The starting design is a nanobody that sits against nuclear transport factor 2 using all three complementarity-determining regions (CDRs) and a little of its framework. Every structure and binding outcome here is a computer prediction, not a measurement.

Target sequence: MDFQAISQAFVQHYFRTFDNADARSNLASLYRPESMLVWEGNQQQGAQNIMSALTKPELKAVKTMVSSTDATPATSGGVLVVVTGSLAIDNEFDKPLSFSATFLLQPIPGQPGGFFIYSQIFRLVL

Starting nanobody: QVQLVESGGGMVQPGGSLRLSCAASGFTFSDSYMAWVRRAPGKGPEWVSTIYPSPSVIYYADSVKGRFTISRDNAKNTLYLQMNSLKPEDTALYYCARGKDPFFTDLDENFAYWGQGTQVTVSS

The two are predicted to dock like this:
């Protein structure tokens, strides 16, 4: 398994889509009923609840810049991905906030090379 | 608009070879996870092979492993499937596919982009 190439492709896609507020809702297809997001300590389970959290008005104008991506294999053919970077709100690029994001990707049964987000943790780093 | 056009199908005897092509347009091909799916007569869709935007990441169904080779040419926006040692059970309509999300989405016909397909018939 080429977990580094998988993680790099995933991270590039995820944050590019996240940064496009009109396309952000398309990320729903990466989540399943068993998926869980922990955003700043608040838990959301399932694609509907997760997408509600990611599309809150406070996040509408967020733009991200990824600084680092690390990955390892995980159990059951999964990929653990850890991202650090910065984000700007309302085009305030001179006042970026640091963040850390963690993803556990799990294989989609019957779809070789497909993954979904099983777990995701997001933290602003103060 | 996403467009996928398959070609290269035909009739071949068992043990023969065919090379399928898929011309892609309407999206950034080089950033997209791409797949081949086939539908045999009277059967549902079967996943054949997947290739990532970085072409070093490739997956095959067990039924075709060692016989089929997926590849892509990002400069030409073209996906390929080289099929060797063909068997009668490989007879199917072959589709080039991309998920609604270009990375990790369900490639079911109702939720993904498929071409119109190219027919492969393997018969003695």
């Amino acid at each position: 398994m080429d977990f580094q190439a998988i993680s790099q492709a995933f991270v590039q896609h995820y944050f590019r889509t996240f940064d496009n507020a009109d396309a952000r809702s398309n990320l729903a297809s990466l989540y399943r009923p068993e998926s869980m997001l922990v955003w700043e300590g608040n838990q959301q389970q399932g694609a509907q609840n997760i997408m509600s959290a990611l599309t809150k008005p406070e996040l509408k104008a967020v733009k991200t810049m990824v600084s680092s991506t690390d990955a390892t294999p995980a159990t059951s053919g999964g990929v653990l991905v850890v991202v650090t970077g910065s984000l700007a709100i309302d085009n305030e690029f001179d006042k970026p906030l640091s963040f850390s994001a963690t993803f556990l990707l799990q294989p989609i049964p019957g779809q070789p090379g497909g993954f979904f987000i099983y777990s995701q943790i997001f933290r602003l780093v103060l | 608009q996403v467009q996928l056009v398959e070609s290269g199908g035909g009739m071949v005897q068992p043990g023969g070879s065919l090379r399928l092509s898929c011309a892609a347009s309407g999206f950034t091909f080089s950033d997209s996870y791409m797949a081949w799916v086939r539908r045999a007569p009277g059967k549902g869709p079967e996943w054949v092979s997947t290739i990532y935007p970085s072409p070093s990441v490739i997956y095959y169904a067990d039924s075709v492993k060692g016989r089929f080779t997926i590849s892509r040419d990002n400069a030409k926006n073209t996906l390929y499937l080289q099929m060797n040692s063909l068997k009668p059970e490989d007879t199917a309509l072959y589709y080039c596919a991309r998920g609604k999300d270009p990375f990790f989405t369900d490639l079911d016909e109702n939720f993904a982009y498929w071409g119109q397909g190219t027919q492969v018939t393997v018969s003695s």

With each chain numbered sequentially, binder F103 and F104 in CDR3 lie on the target's helices, while CDR2 and framework W47 meet the target loop at Q111, P112 and G113. Each step mutates the template, meaning the best design so far, and is compared with it.

## Step 1: T105 and D108

In CDR3, T105->P replaces a residue whose backbone hydrogen-bonds to target Q111, and D108->I one without a stable contact. With both introduced, predicted affinity falls. No reliable pose emerges, so the cause is unclear.

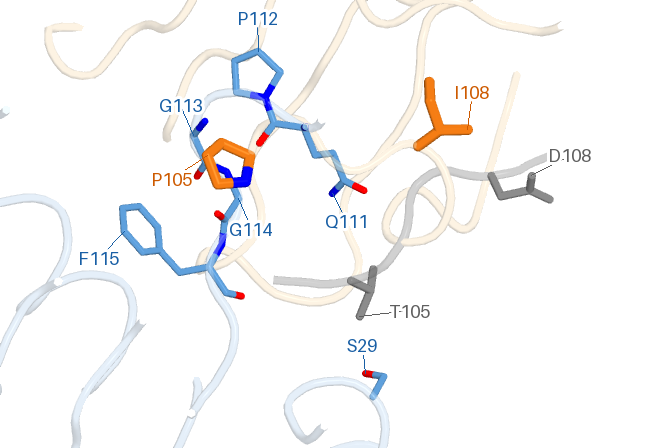
T105->P and D108->I overlaid on the template pose near target Q111 to F115, with old side chains gray, new ones orange and target residues blue. Here and below, any dashes link polar atoms that lie close in one sampled model; a bond that most other predictions lack is treated as absent in the text.

## Step 2: D31, Y33 and Y52

D31->Q neutralizes the salt-bridge partner of target R16. Y33->S and Y52->H replace rings lying against target G113; Y52 also hydrogen-bonds to its backbone and touches I6. The prediction is that binding is down. The variant cannot be placed confidently, though smaller side chains may cover the loop less well.

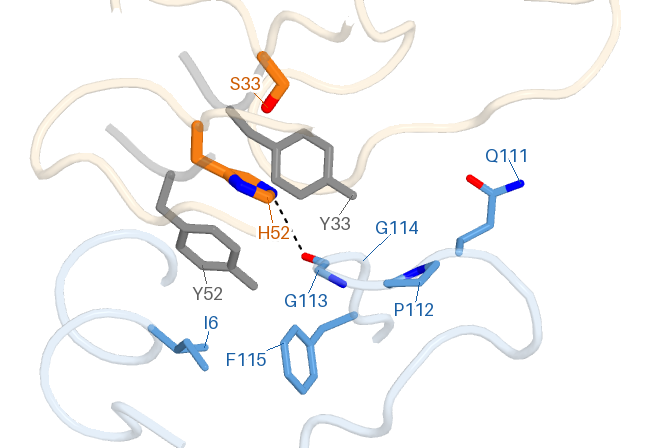
Y52->H and Y33->S beside target I6 and G113.

## Step 3: Y52, D101 and L107

Y52->W enlarges the ring at target I6 and G113, D101->G removes a side chain hydrogen-bonded to target H13, and L107->K puts a charge where leucine meets target Q111. Once these are in the sequence, expected affinity is lower. The pose is too uncertain to show why.

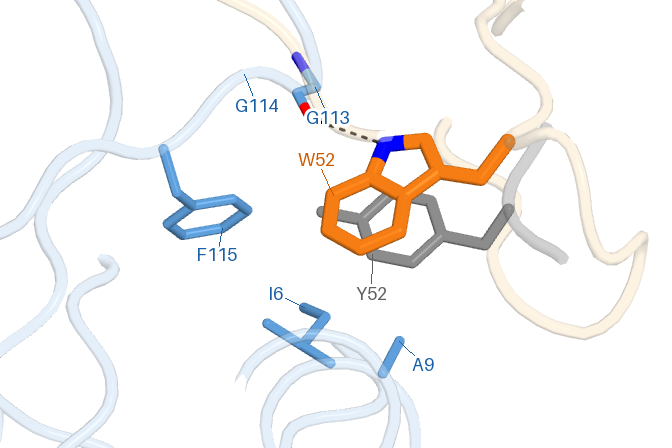
Y52->W near target I6, A9 and G113.

## Step 4: V57, Y59 and F103

V57->M alters a contact with target A5 and I6, Y59->V one with P112 and G113, and F103->Y one with A9, F10 and H13. These mutations seem to leave modelled affinity lower. No dependable pose results; a hydroxyl may suit the apolar helix face poorly, or valine may cover too little of the loop.

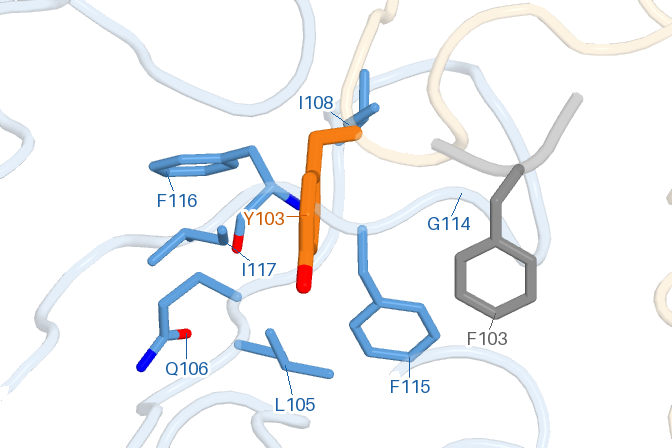
F103->Y overlaid on the template pose, with target L105, I108 and F115.

## Step 5: T50, D101 and F103

T50->F replaces a hydrogen-bond partner of the target's P112 backbone, while D101->H and F103->M change neighbours of target H13. With these introduced, computed affinity drops. Placement is unresolved, but phenylalanine could crowd a space that accommodates threonine.

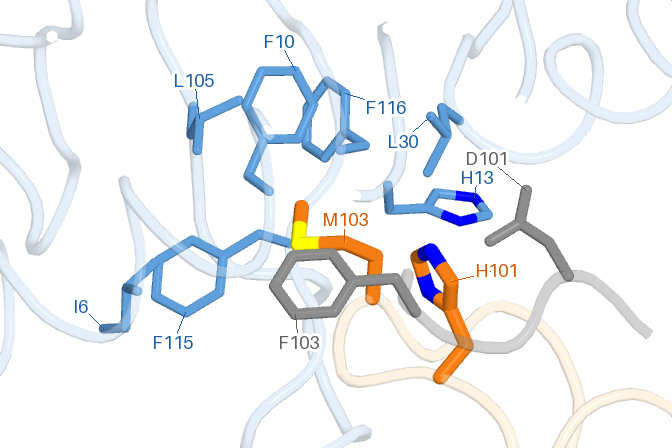
F103->M and D101->H near target F10, H13 and L30.

## Step 6: Y33, Y52 and F103

Y33->W and Y52->D change the tyrosines at target G113, and F103->I the ring on target A9, F10 and H13. The computed call is weaker binding. Lost aromatic packing is plausible, although there is no trustworthy pose to confirm it.

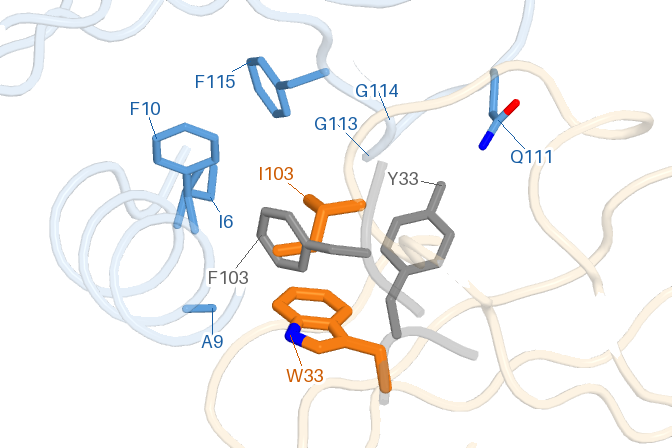
F103->I and Y33->W with target A9, F10 and G113.

## Step 7: Y52 and F104

Y52->L replaces the tyrosine at target I6 and G113, and F104->M the ring on target L30. Once both are present, predicted affinity is lower. The geometry is uncertain, but hydrophobicity alone may not substitute for ring shape or a hydrogen bond.

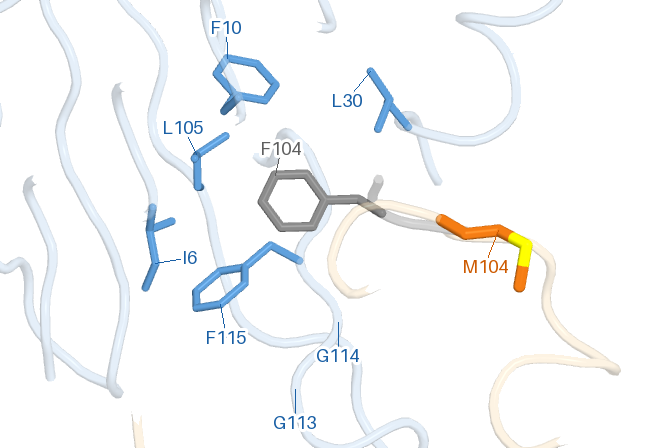
F104->M near target F10, L30 and F115.

## Step 8: D101, D106 and L107

D101->G removes the side chain bonded to target H13. D106->S and L107->I change residues that respectively graze and rest on target Q111. Together they appear to leave modelled affinity lower. No clear pose explains this, and the starting design remains the template.

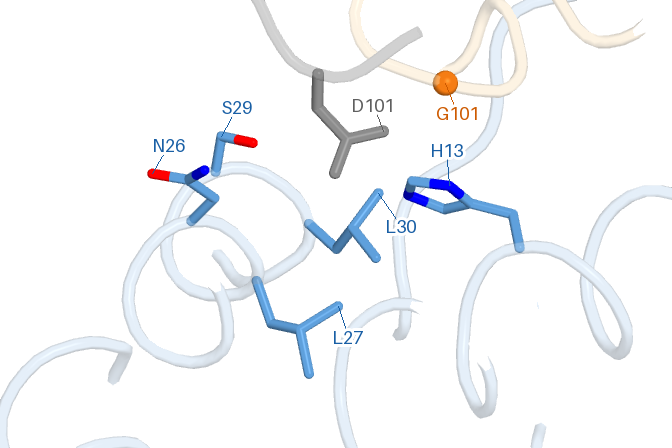
D101->G overlaid on the template pose near target H13, L27 and L30.

## Step 9: T105, D106 and D108

T105->P and D106->S change residues at target Q111, and D108->I one with no lasting contact. With all three introduced, predicted affinity rises sharply, and this variant becomes the template.

The pose shifts. P105 rests on target G113, S106 packs against target P112 and hydrogen-bonds to its backbone, and I108 finds no steady partner. Binder P102 reaches target A9, while F103 gains target L30 and a backbone-to-backbone hydrogen bond with F115. The binder gives up the D31 salt bridge, the T50 hydrogen bond and the contact of W47 with target Q111.

Only D106->S separates this variant from step 1, so serine is decisive in this background, although it does not rescue step 8. Its small, neutral side chain probably approaches the target backbone more easily than aspartate, perhaps helped by proline stiffening CDR3.

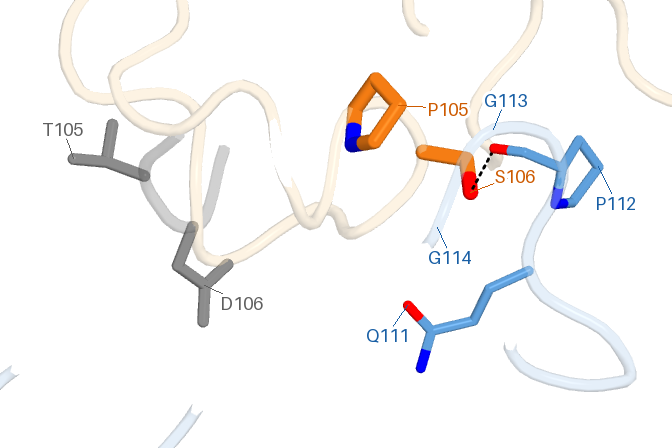
T105->P and D106->S beside target P112 and G113, with the old binder overlaid on the new pose.

## Step 10: S54, S56 and K100

S54->Y and K100->L replace residues that brush target A5 and H13 respectively, and S56->M a serine hydrogen-bonded to target D2. The prediction is that binding is far down. No pose is convincing; added bulk or loss of the serine hydroxyl could be responsible.

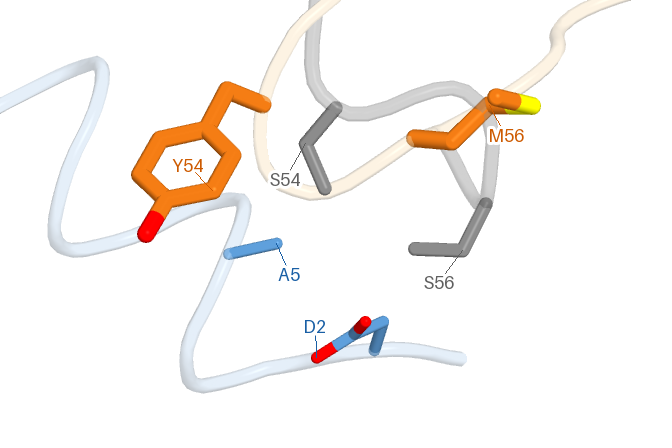
S56->M and S54->Y overlaid on the template pose beside target D2 and A5.

## Step 11: S56 and Y59

S56->L changes the partner of target D2, and Y59->V the ring over target P112 and G113. Once these are in place, expected affinity is much lower. The pose is undetermined, but leucine's side chain cannot hydrogen-bond and valine offers less surface, so either could contribute.

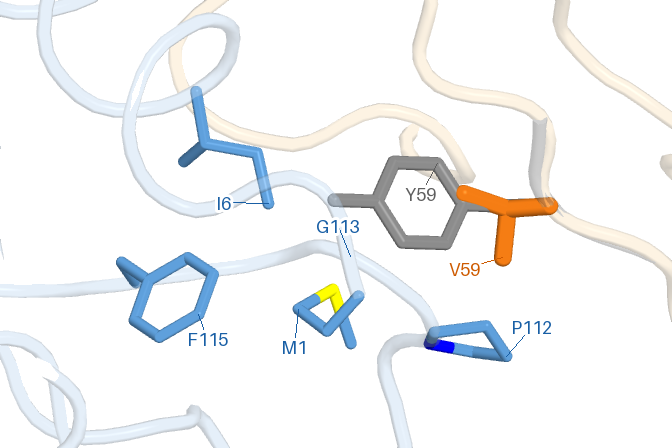
Y59->V overlaid on the template pose near target I6, P112 and G113.

## Step 12: K100 and F103

K100->I alters a glancing contact with target H13, and F103->T shrinks the ring among target F10, H13, L30 and F115. The pair seems to leave computed affinity lower. I100 still only grazes H13. T103 keeps F10, L30 and the backbone bond to F115 but no longer packs against H13 or F115. An underfilled hydrophobic site probably outweighs the hydrogen bond that binder D101 gains to H13.

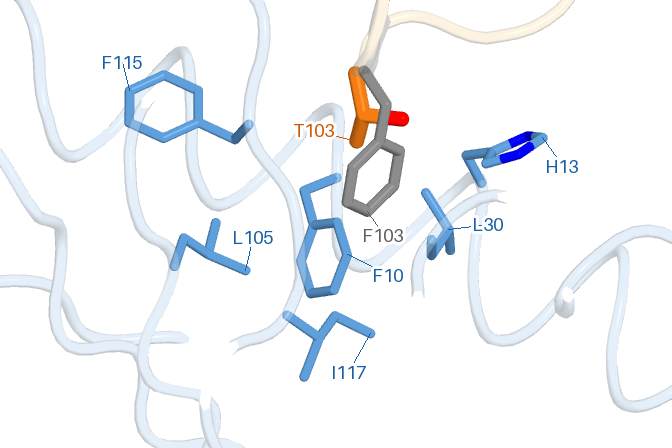
F103->T among target F10, H13, L30 and F115.

## Step 13: S56, Y59 and S106

S56->L and S106->R replace the serines bonded to target D2 and P112 respectively, while Y59->W enlarges the ring on P112 and G113. With these introduced, predicted affinity falls steeply. Without a credible pose, crowding at the target loop is only a possible explanation.

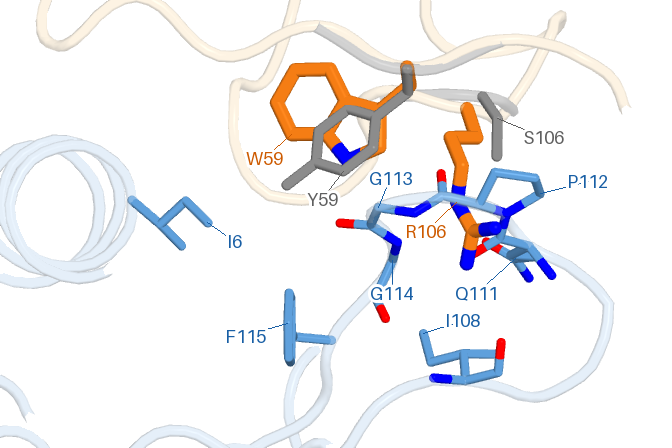
Y59->W and S106->R overlaid on the template pose around target Q111, P112 and G113.

## Step 14: D101, P105 and F111

D101->G and P105->A trim residues touching target H13 and G113 respectively; F111->L changes one with no persistent target contact. The computed call is much weaker binding. The binder has no reliable placement, perhaps because adding glycine and removing proline loosens CDR3.

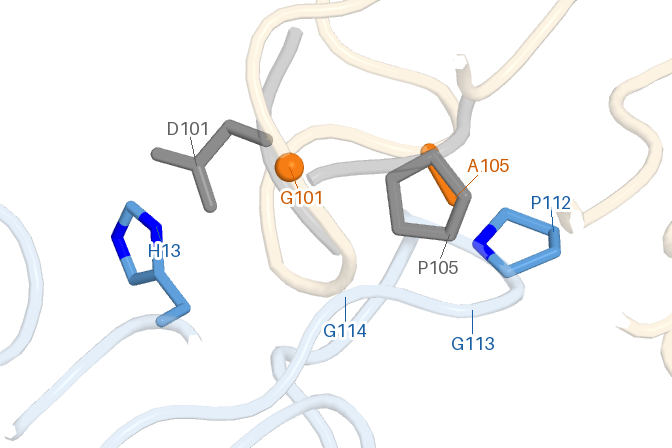
P105->A and D101->G with target H13 and G113.

## Step 15: S56 and F104

S56->H changes the partner of target D2, and F104->Q the ring on target S29, L30 and I108. Once both are in the sequence, predicted affinity is lower. H56 keeps the hydrogen bond and also packs against D2, whereas Q104 retains only target I108. Lost cover over S29 and L30 is the likelier cause, though neither mutation is tested alone.

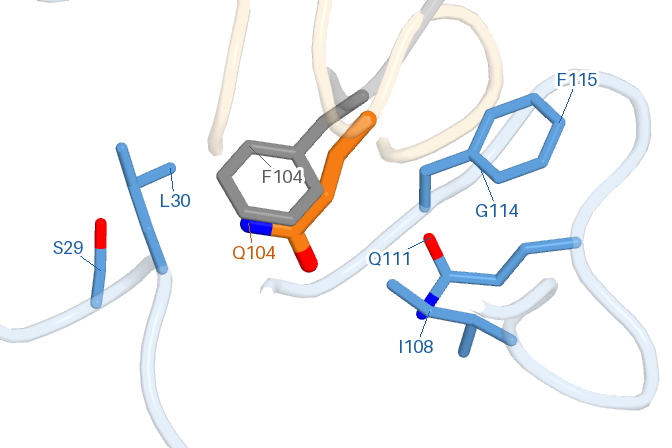
F104->Q beside target S29, L30 and I108.

## Step 16: F103, F104 and S106

F103->L and F104->T replace both rings at target L30, and S106->E the serine bonded to target P112. These appear to leave modelled affinity far lower. No secure pose remains; reduced hydrophobic packing and a charge beside the loop backbone may both be costly.

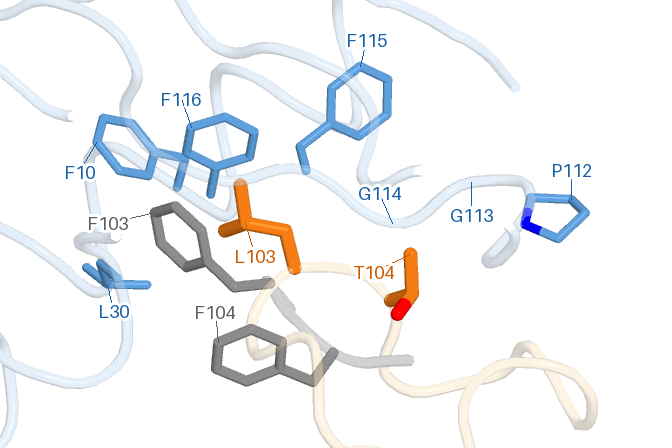
F103->L and F104->T near target F10, L30 and F115.

## Step 17: G99 and D101

G99->A adds a methyl group at a position with no stable target contact, and D101->G removes a side chain resting on target H13. With both introduced, predicted affinity rises, and both are kept.

A99 makes no steady contact, and G101 only skims H13. Binder Y33 gains target A9, and F103 reaches target Y14 and L27 while losing its packing and backbone bond with F115. The pair may reshape CDR3 so that this ring settles between the helices. D101->G also occurs in steps 3, 8 and 14, so any benefit from it probably depends on its neighbours.

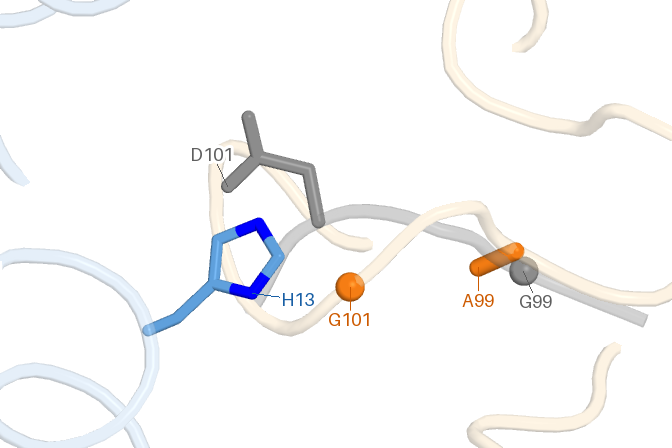
D101->G and G99->A near target H13.

## The resulting interface

The best design comes from step 17 and carries G99->A, D101->G, T105->P, D106->S and D108->I. It is predicted to bind far better than the starting nanobody, with moderate confidence in the modelled interface.

Final sequence: QVQLVESGGGMVQPGGSLRLSCAASGFTFSDSYMAWVRRAPGKGPEWVSTIYPSPSVIYYADSVKGRFTISRDNAKNTLYLQMNSLKPEDTALYYCARAKGPFFPSLIENFAYWGQGTQVTVSS

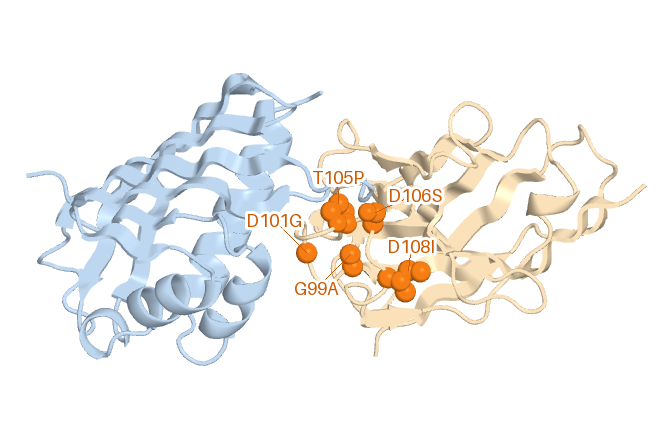
The final complex, with the target pale blue, the binder pale orange and side chains that differ from the start as orange spheres.

On the target's helices, the predictions favor large aromatic side chains: binder F103 against F10, H13, Y14, L27 and L30, and binder F104 against S29, L30 and the loop residue I108. Binder Y33, Y52 and P102 cover target A9, and V57 meets target I6.

At the target's Q111 to G113 loop, they favor a small hydrogen-bonding serine at binder position 106, accompanied by P105, L107 and the rings of Y59 and W47. Binder position 56 appears to need a hydrogen-bond donor for target D2, and the small pair A99 and G101 may help through loop shape.

Because the mutations come in groups, most of these preferences are inferences. Within that limit, the predictions argue against smaller or polar residues at binder positions 103 and 104, apolar residues at 56, and charged residues at 106.